Biochemist: The target is the phosphocarrier protein HPr from Eubacteriales.

Target sequence: MKQFEFALQNEHGLHARPAGLFIQTCNKFQSAVSLYKADQKYNGKSMLGILKMAASKGDVIRVEVEGTDESDAIAEIKVLIHSNFGE

Starting minibinder sequence: SAELERAAERYLFLLLQALDEAREAPDEAFGRIVRRFRRNARELRRRLARLEEVNPRLAREAFRALRNLKRKRDEIIREHRRAVRRRAHQ

Structural biologist: All the structures and outcomes we discuss are computed predictions, not experimental measurements.

Biochemist: What does L16→Q do in the binder's first helix?

Structural biologist: It is predicted to weaken binding greatly. Leucine rests against the target's H15, A16 and L51, whereas the glutamine variant cannot be placed reliably. In this setting, the interface seems to depend on leucine's nonpolar packing. The starting design stays.

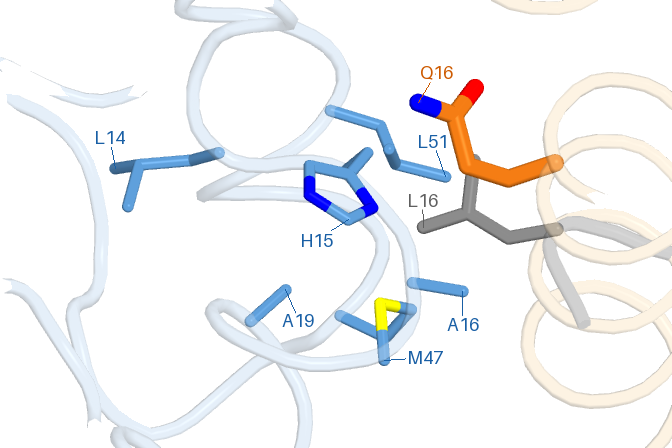
Binder swap L16→Q near target H15, A16 and L51, with the old side chain gray, the new one orange and target residues blue. In every panel, a dashed line is a polar contact in that particular model; the text goes by what most predictions agree on, which may be fewer bonds.

Biochemist: And A62→Y, in the third helix?

Structural biologist: Predicted affinity increases. Both side chains touch target L48, but the aromatic ring probably covers that leucine more fully. Binder L12 also gains target M47, and binder E61 gains target L48, while binder Q17 and L58 ease away from target A16 and L48, respectively. With Y62, this becomes the best design so far.

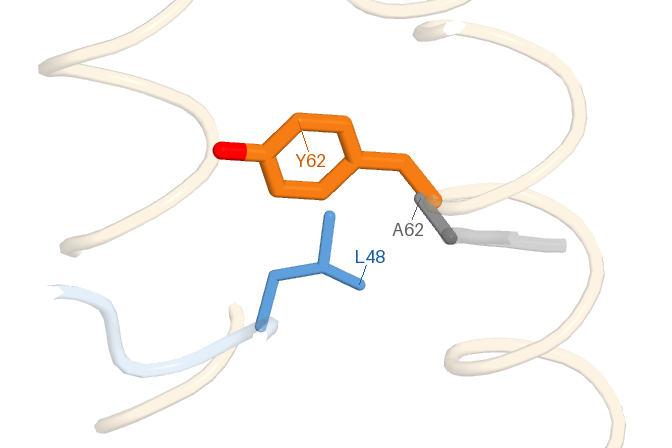
Binder swap A62→Y beside target L48.

Biochemist: What about N40→Y, in the second helix?

Structural biologist: That is predicted to be neutral. Neither residue makes lasting contact with HPr, so the ring presumably has nothing to add there. The swap is not kept.

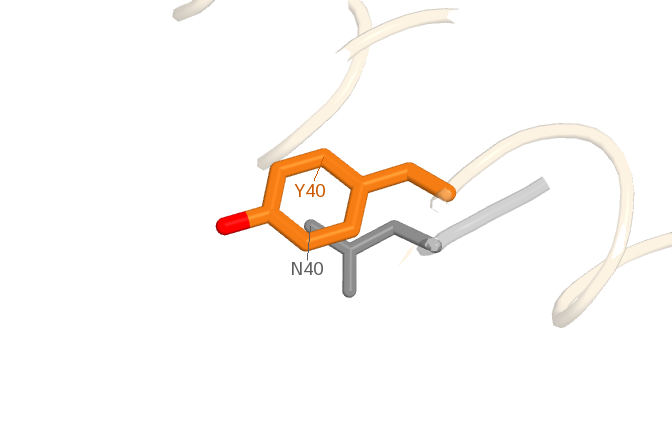
Binder swap N40→Y, with no target residue near enough to draw.

Biochemist: Suppose L16→K comes with E61→Q and L69→V in the third helix.

Structural biologist: Predicted affinity falls sharply. Lysine still touches target A16 and L51 but loses H15. At binder position 61, the salt bridge to target K52 becomes a hydrogen bond, and the shorter valine at 69 no longer holds target L51. A charge beside a nonpolar patch, weaker electrostatics and lost packing could all contribute. None is carried forward.

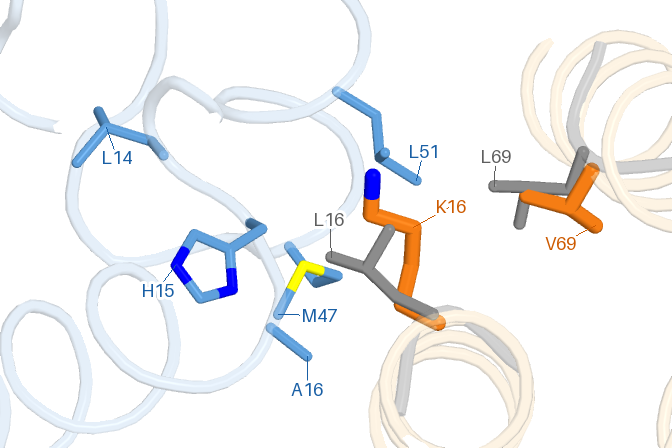
Binder swaps L16→K and L69→V around target H15, A16 and L51.

Biochemist: How does E9→M fare in the first helix?

Structural biologist: It is predicted to be strongly deleterious. Glutamate hydrogen bonds to target S46 and the backbone of M47 and L48, at the start of a helix, where exposed amide groups suit a carboxylate. Methionine touches M47 and L48 but makes none of those bonds. Binder L12 and F13 also lose packing, which new contacts from binder R23 and N68 apparently cannot offset. E9 stays.

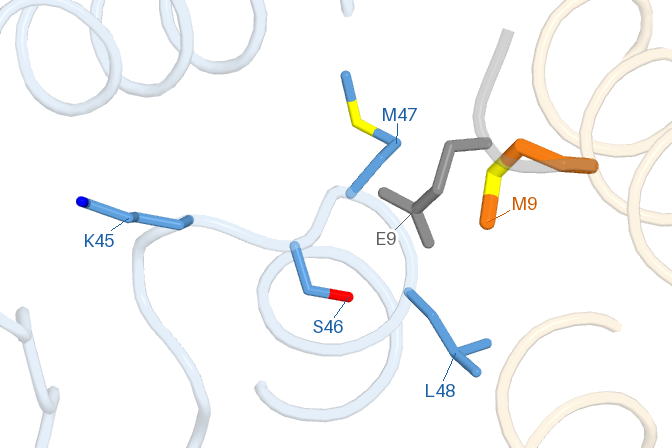
Binder swap E9→M beside target S46, M47 and L48.

Biochemist: What happens with E9→I, L16→I and E61→W together?

Structural biologist: Binding is predicted to weaken greatly, and the set is dropped. No dependable bound arrangement emerges, so the new contacts are unknown. Isoleucine cannot reproduce binder E9's hydrogen bonds, nor tryptophan the salt bridge to target K52, but this step does not separate their effects from that of reshaping position 16.

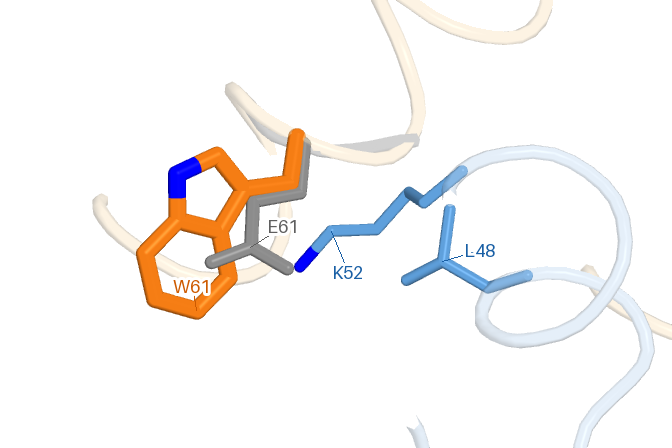
Binder swap E61→W near target L48 and K52, overlaid on the earlier design's pose.

Biochemist: And Q17→W, in the first helix?

Structural biologist: Predicted affinity is about unchanged. Glutamine only grazes target A16, while tryptophan lies against both A16 and R17 of the target. The contacts do not explain why the extra packing brings no gain. The binder keeps Q17.

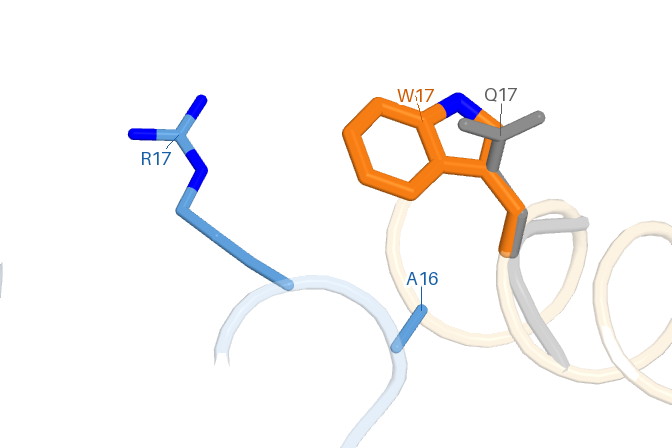
Binder swap Q17→W next to target A16 and R17.

Biochemist: The next step combines E9→I, Q17→S and E61→Y.

Structural biologist: That combination is predicted to be highly deleterious and is set aside. Its placement on HPr is uncertain. Losing the carboxylates that meet the backbone of target M47 and L48 and the charge of K52 is a plausible cause, though the serine's share is unknown.

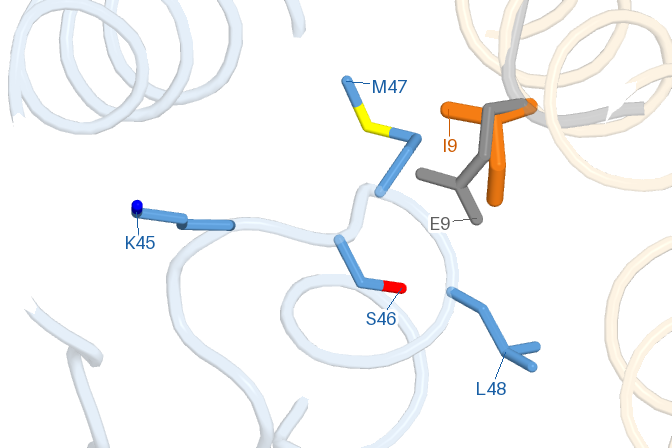
Binder swap E9→I near target S46, M47 and L48, superimposed on the earlier design's pose.

Biochemist: What does D20→S do, farther along the first helix?

Structural biologist: Predicted affinity decreases steeply. Aspartate hydrogen bonds to target H15 and the backbone of A16, and serine merely brushes those residues. It is probably too short to make the same bonds, and it lacks the negative charge that suits the start of this target helix. D20 remains.

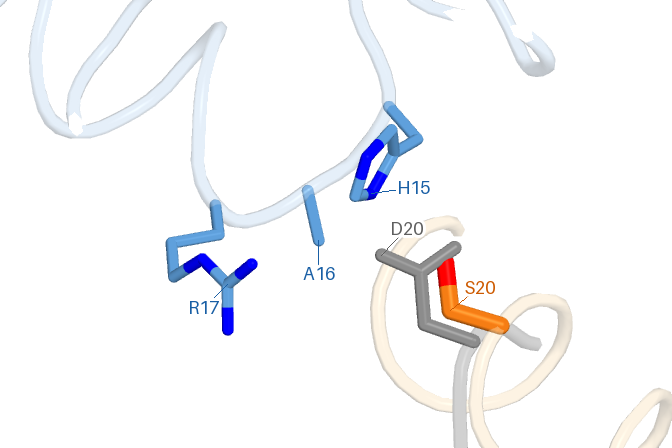
Binder swap D20→S beside target H15, A16 and R17.

Biochemist: How about L12→I and F13→L in the first helix, plus Y62→M?

Structural biologist: Together they are predicted to weaken binding severely. Before the swaps, binder L12 meets target M47, L48 and L51, binder F13 meets target A16, G20 and M47, and binder Y62 covers target L48. Afterward there is no trustworthy pose. All the replacements are hydrophobic, which suggests that shape matters too. The original residues stay.

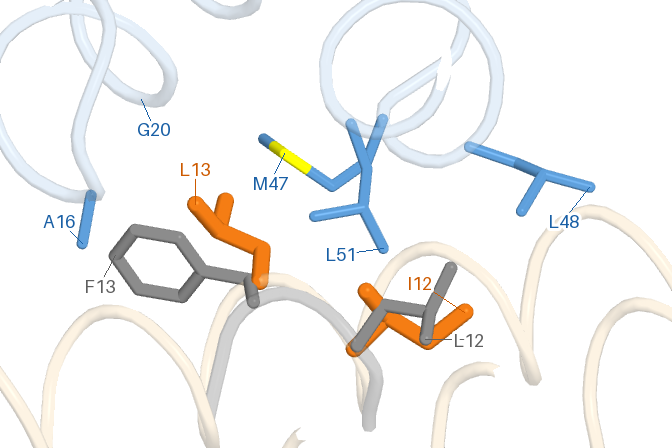
Binder swaps L12→I and F13→L among target A16, G20, M47, L48 and L51.

Biochemist: And reversing a charge with D20→K?

Structural biologist: A large decrease in affinity is predicted, so it is not kept. The variant has no well-defined position on HPr. Lysine's charged amine cannot accept a hydrogen bond from the backbone of target A16 as aspartate does, and nearby target R17 may repel it.

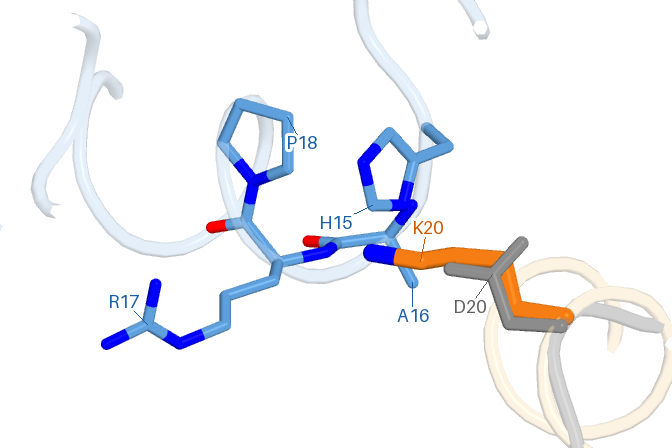
Binder swap D20→K near target H15, A16 and R17, laid over the earlier design's pose.

Biochemist: What about D20→G?

Structural biologist: This too is predicted to be strongly deleterious. Without a side chain, the position has no persistent contact with target H15 or A16. Taken with serine and lysine, that points to a need for the carboxylate's hydrogen bonds, and aspartate is retained.

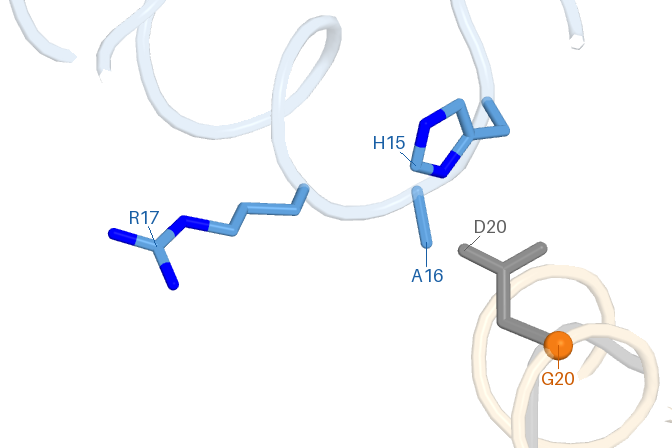
Binder swap D20→G opposite target H15, A16 and R17.

Biochemist: How does Y62→G compare with the best design so far?

Structural biologist: Its predicted affinity is far lower. Glycine hardly reaches target L48, and binder L12 loses target M47. The order of tyrosine, then alanine, then glycine is not directly established for the latter pair, but tyrosine beats both, consistent with a benefit from covering L48. Glycine may also loosen the helix. Y62 stays.

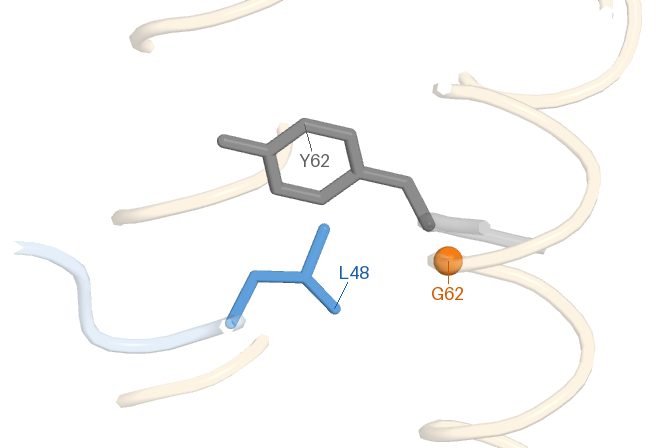
Binder swap Y62→G beside target L48.

Biochemist: And L69→V by itself?

Structural biologist: It is predicted to weaken binding. Leucine sits against target L51, which the shorter valine only skims, so reach seems to matter. Binder L16 also trades target H15 for M47. The loss is milder than when L16→K and E61→Q accompany it, suggesting that pair adds harm of its own. L69 is kept.

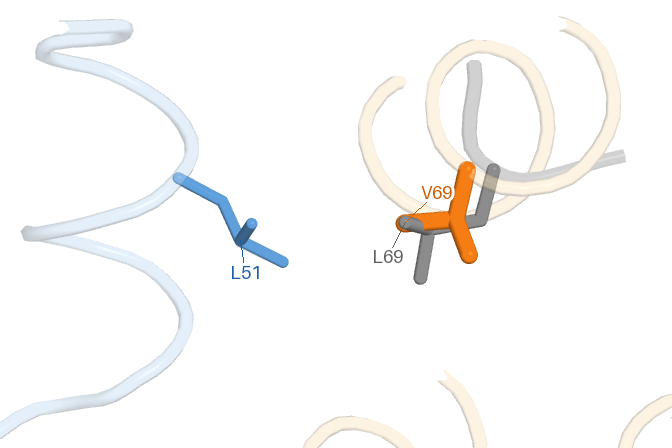
Binder swap L69→V beside target L51.

Biochemist: What comes of E9→I, L12→F and Y62→M?

Structural biologist: Predicted affinity drops greatly, and the swaps are discarded. The complex is too uncertain to read new contacts from. All three original residues engage target L48, through its backbone or by packing, so both hydrogen bonding and fit may suffer there.

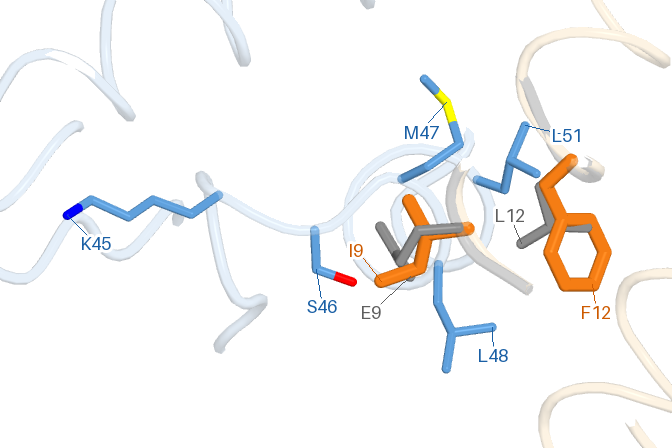
Binder swaps E9→I and L12→F near target S46, M47, L48 and L51, overlaid on the earlier design's pose.

Biochemist: Take F13→G, L16→Y and E61→M next.

Structural biologist: They are predicted to be very deleterious as a group, with no reliable docking. Binder F13's ring is removed from beside target A16, G20 and M47, a bulkier residue replaces the leucine facing target L51, and the charge that pairs with target K52 disappears. Any of these could matter, and none is adopted.

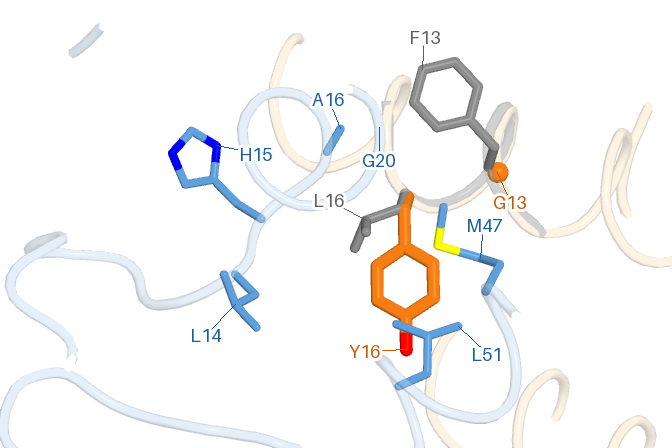
Binder swaps L16→Y and F13→G near target H15, A16, G20, M47 and L51, placed on the earlier design's pose.

Biochemist: And E9→R, F13→W and D20→I, all in the first helix?

Structural biologist: Binding is predicted to weaken drastically, so the best design so far stands. The variant has no clear binding mode. Both acids that bond to the target's backbone are gone, which fits the losses from single swaps at those positions. Tryptophan's own effect cannot be separated out.

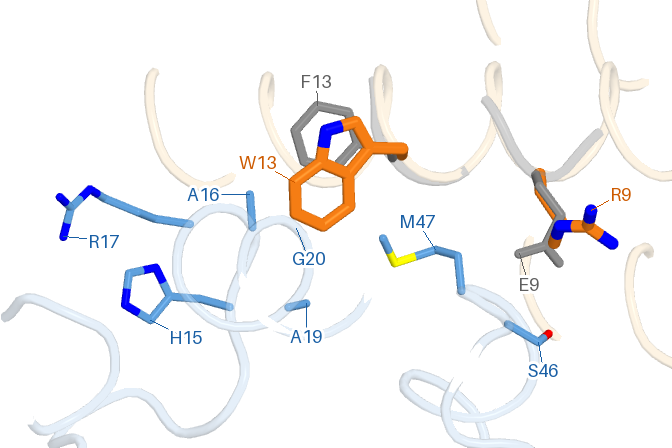
Binder swaps E9→R and F13→W near target A16, G20, S46 and M47, superimposed on the earlier design's pose.

Biochemist: What about L16→Q and L19→I in the first helix, with A65→V in the third?

Structural biologist: This step is predicted to strengthen binding and gives the new best design so far. Alanine at 65 scarcely meets target L48, whereas valine nestles against L48, L51 and K52. Glutamine at 16 keeps leucine's contacts with target H15, A16 and L51 and adds M47. Binder position 19 has no stable target contact before or after. Binder R23 gains target H12, while binder D20 loses its packing against target A16.

Biochemist: How does that square with L16→Q in the starting design?

Structural biologist: The surroundings differ. Extra packing from binder Y62 and V65 may make glutamine tolerable, and I19 might act within the binder's fold. No variant isolates a swap in this background, so all three go forward and share the credit.

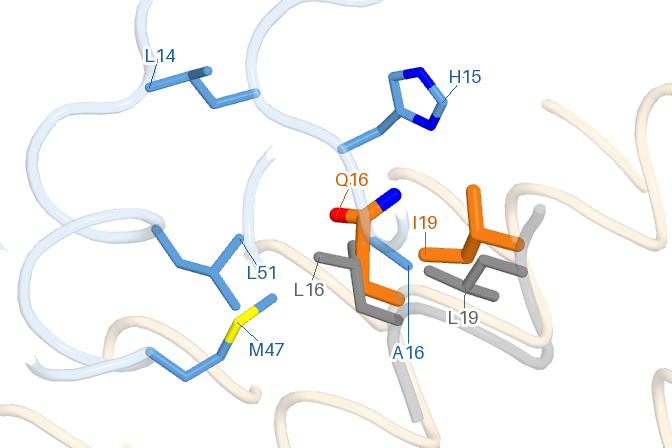
Binder swaps L16→Q and L19→I, with target H15, A16, M47 and L51.

Biochemist: From there, what do L12→Y, F13→Y and R23→N do in the first helix?

Structural biologist: Predicted affinity decreases sharply, and they are not kept. Binder position 12 loses target M47, position 13 loses target A16, and position 23 lets go of target H12. Binder Q16, E61 and L69 also shed packing, although E9 and D20 gain contacts. The larger, more polar tyrosines may fit this surface poorly, but losing arginine could contribute too.

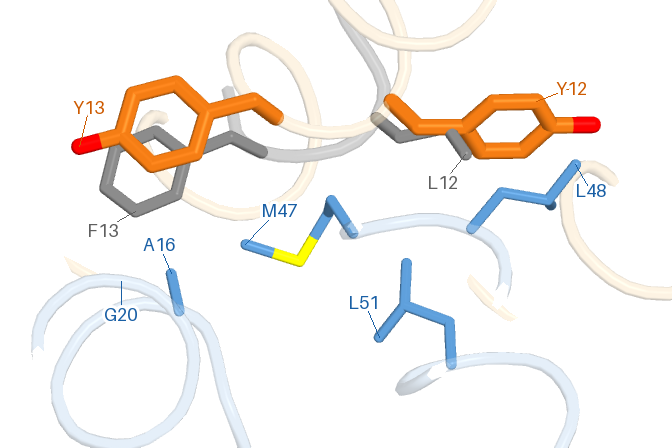
Binder swaps L12→Y and F13→Y among target A16, G20, M47, L48 and L51.

Biochemist: Which design is best overall?

Structural biologist: The one carrying A62→Y, L16→Q, L19→I and A65→V. Its predicted affinity is far higher than the starting design's, and its interface is modelled with confidence.

Final sequence: SAELERAAERYLFLLQQAIDEAREAPDEAFGRIVRRFRRNARELRRRLARLEEVNPRLAREYFRVLRNLKRKRDEIIREHRRAVRRRAHQ

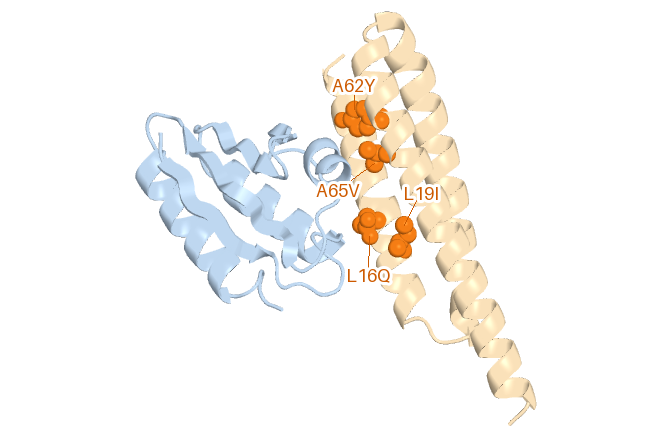
The whole final complex, with the target pale blue, the binder pale orange and side chains that differ from the start as orange spheres.

Biochemist: So what does this target want from a binder?

Structural biologist: The predictions favor two acidic anchors flanking a closely fitted hydrophobic patch. Binder E9 bonds to the backbone of target M47 and L48, and binder D20 to target H15 and the backbone of A16. Between them, binder L12 and F13 cover target A16, M47, L48 and L51, though these two are only ever changed alongside other swaps. Binder position 16 favors leucine in the starting design and accepts glutamine in the final one.

On the third helix, the predictions favor a large ring at 62 over target L48 and leucine's reach at 69 toward target L51. Valine at 65 and a glutamate at 61 paired with target K52 belong to the best combination, without separate evidence for either. Extra aromatic bulk at binder positions 17 and 40 is predicted to be neutral. The changes to avoid are replacing either acidic anchor, shrinking 62 or 69, and reshaping positions 12 and 13 together.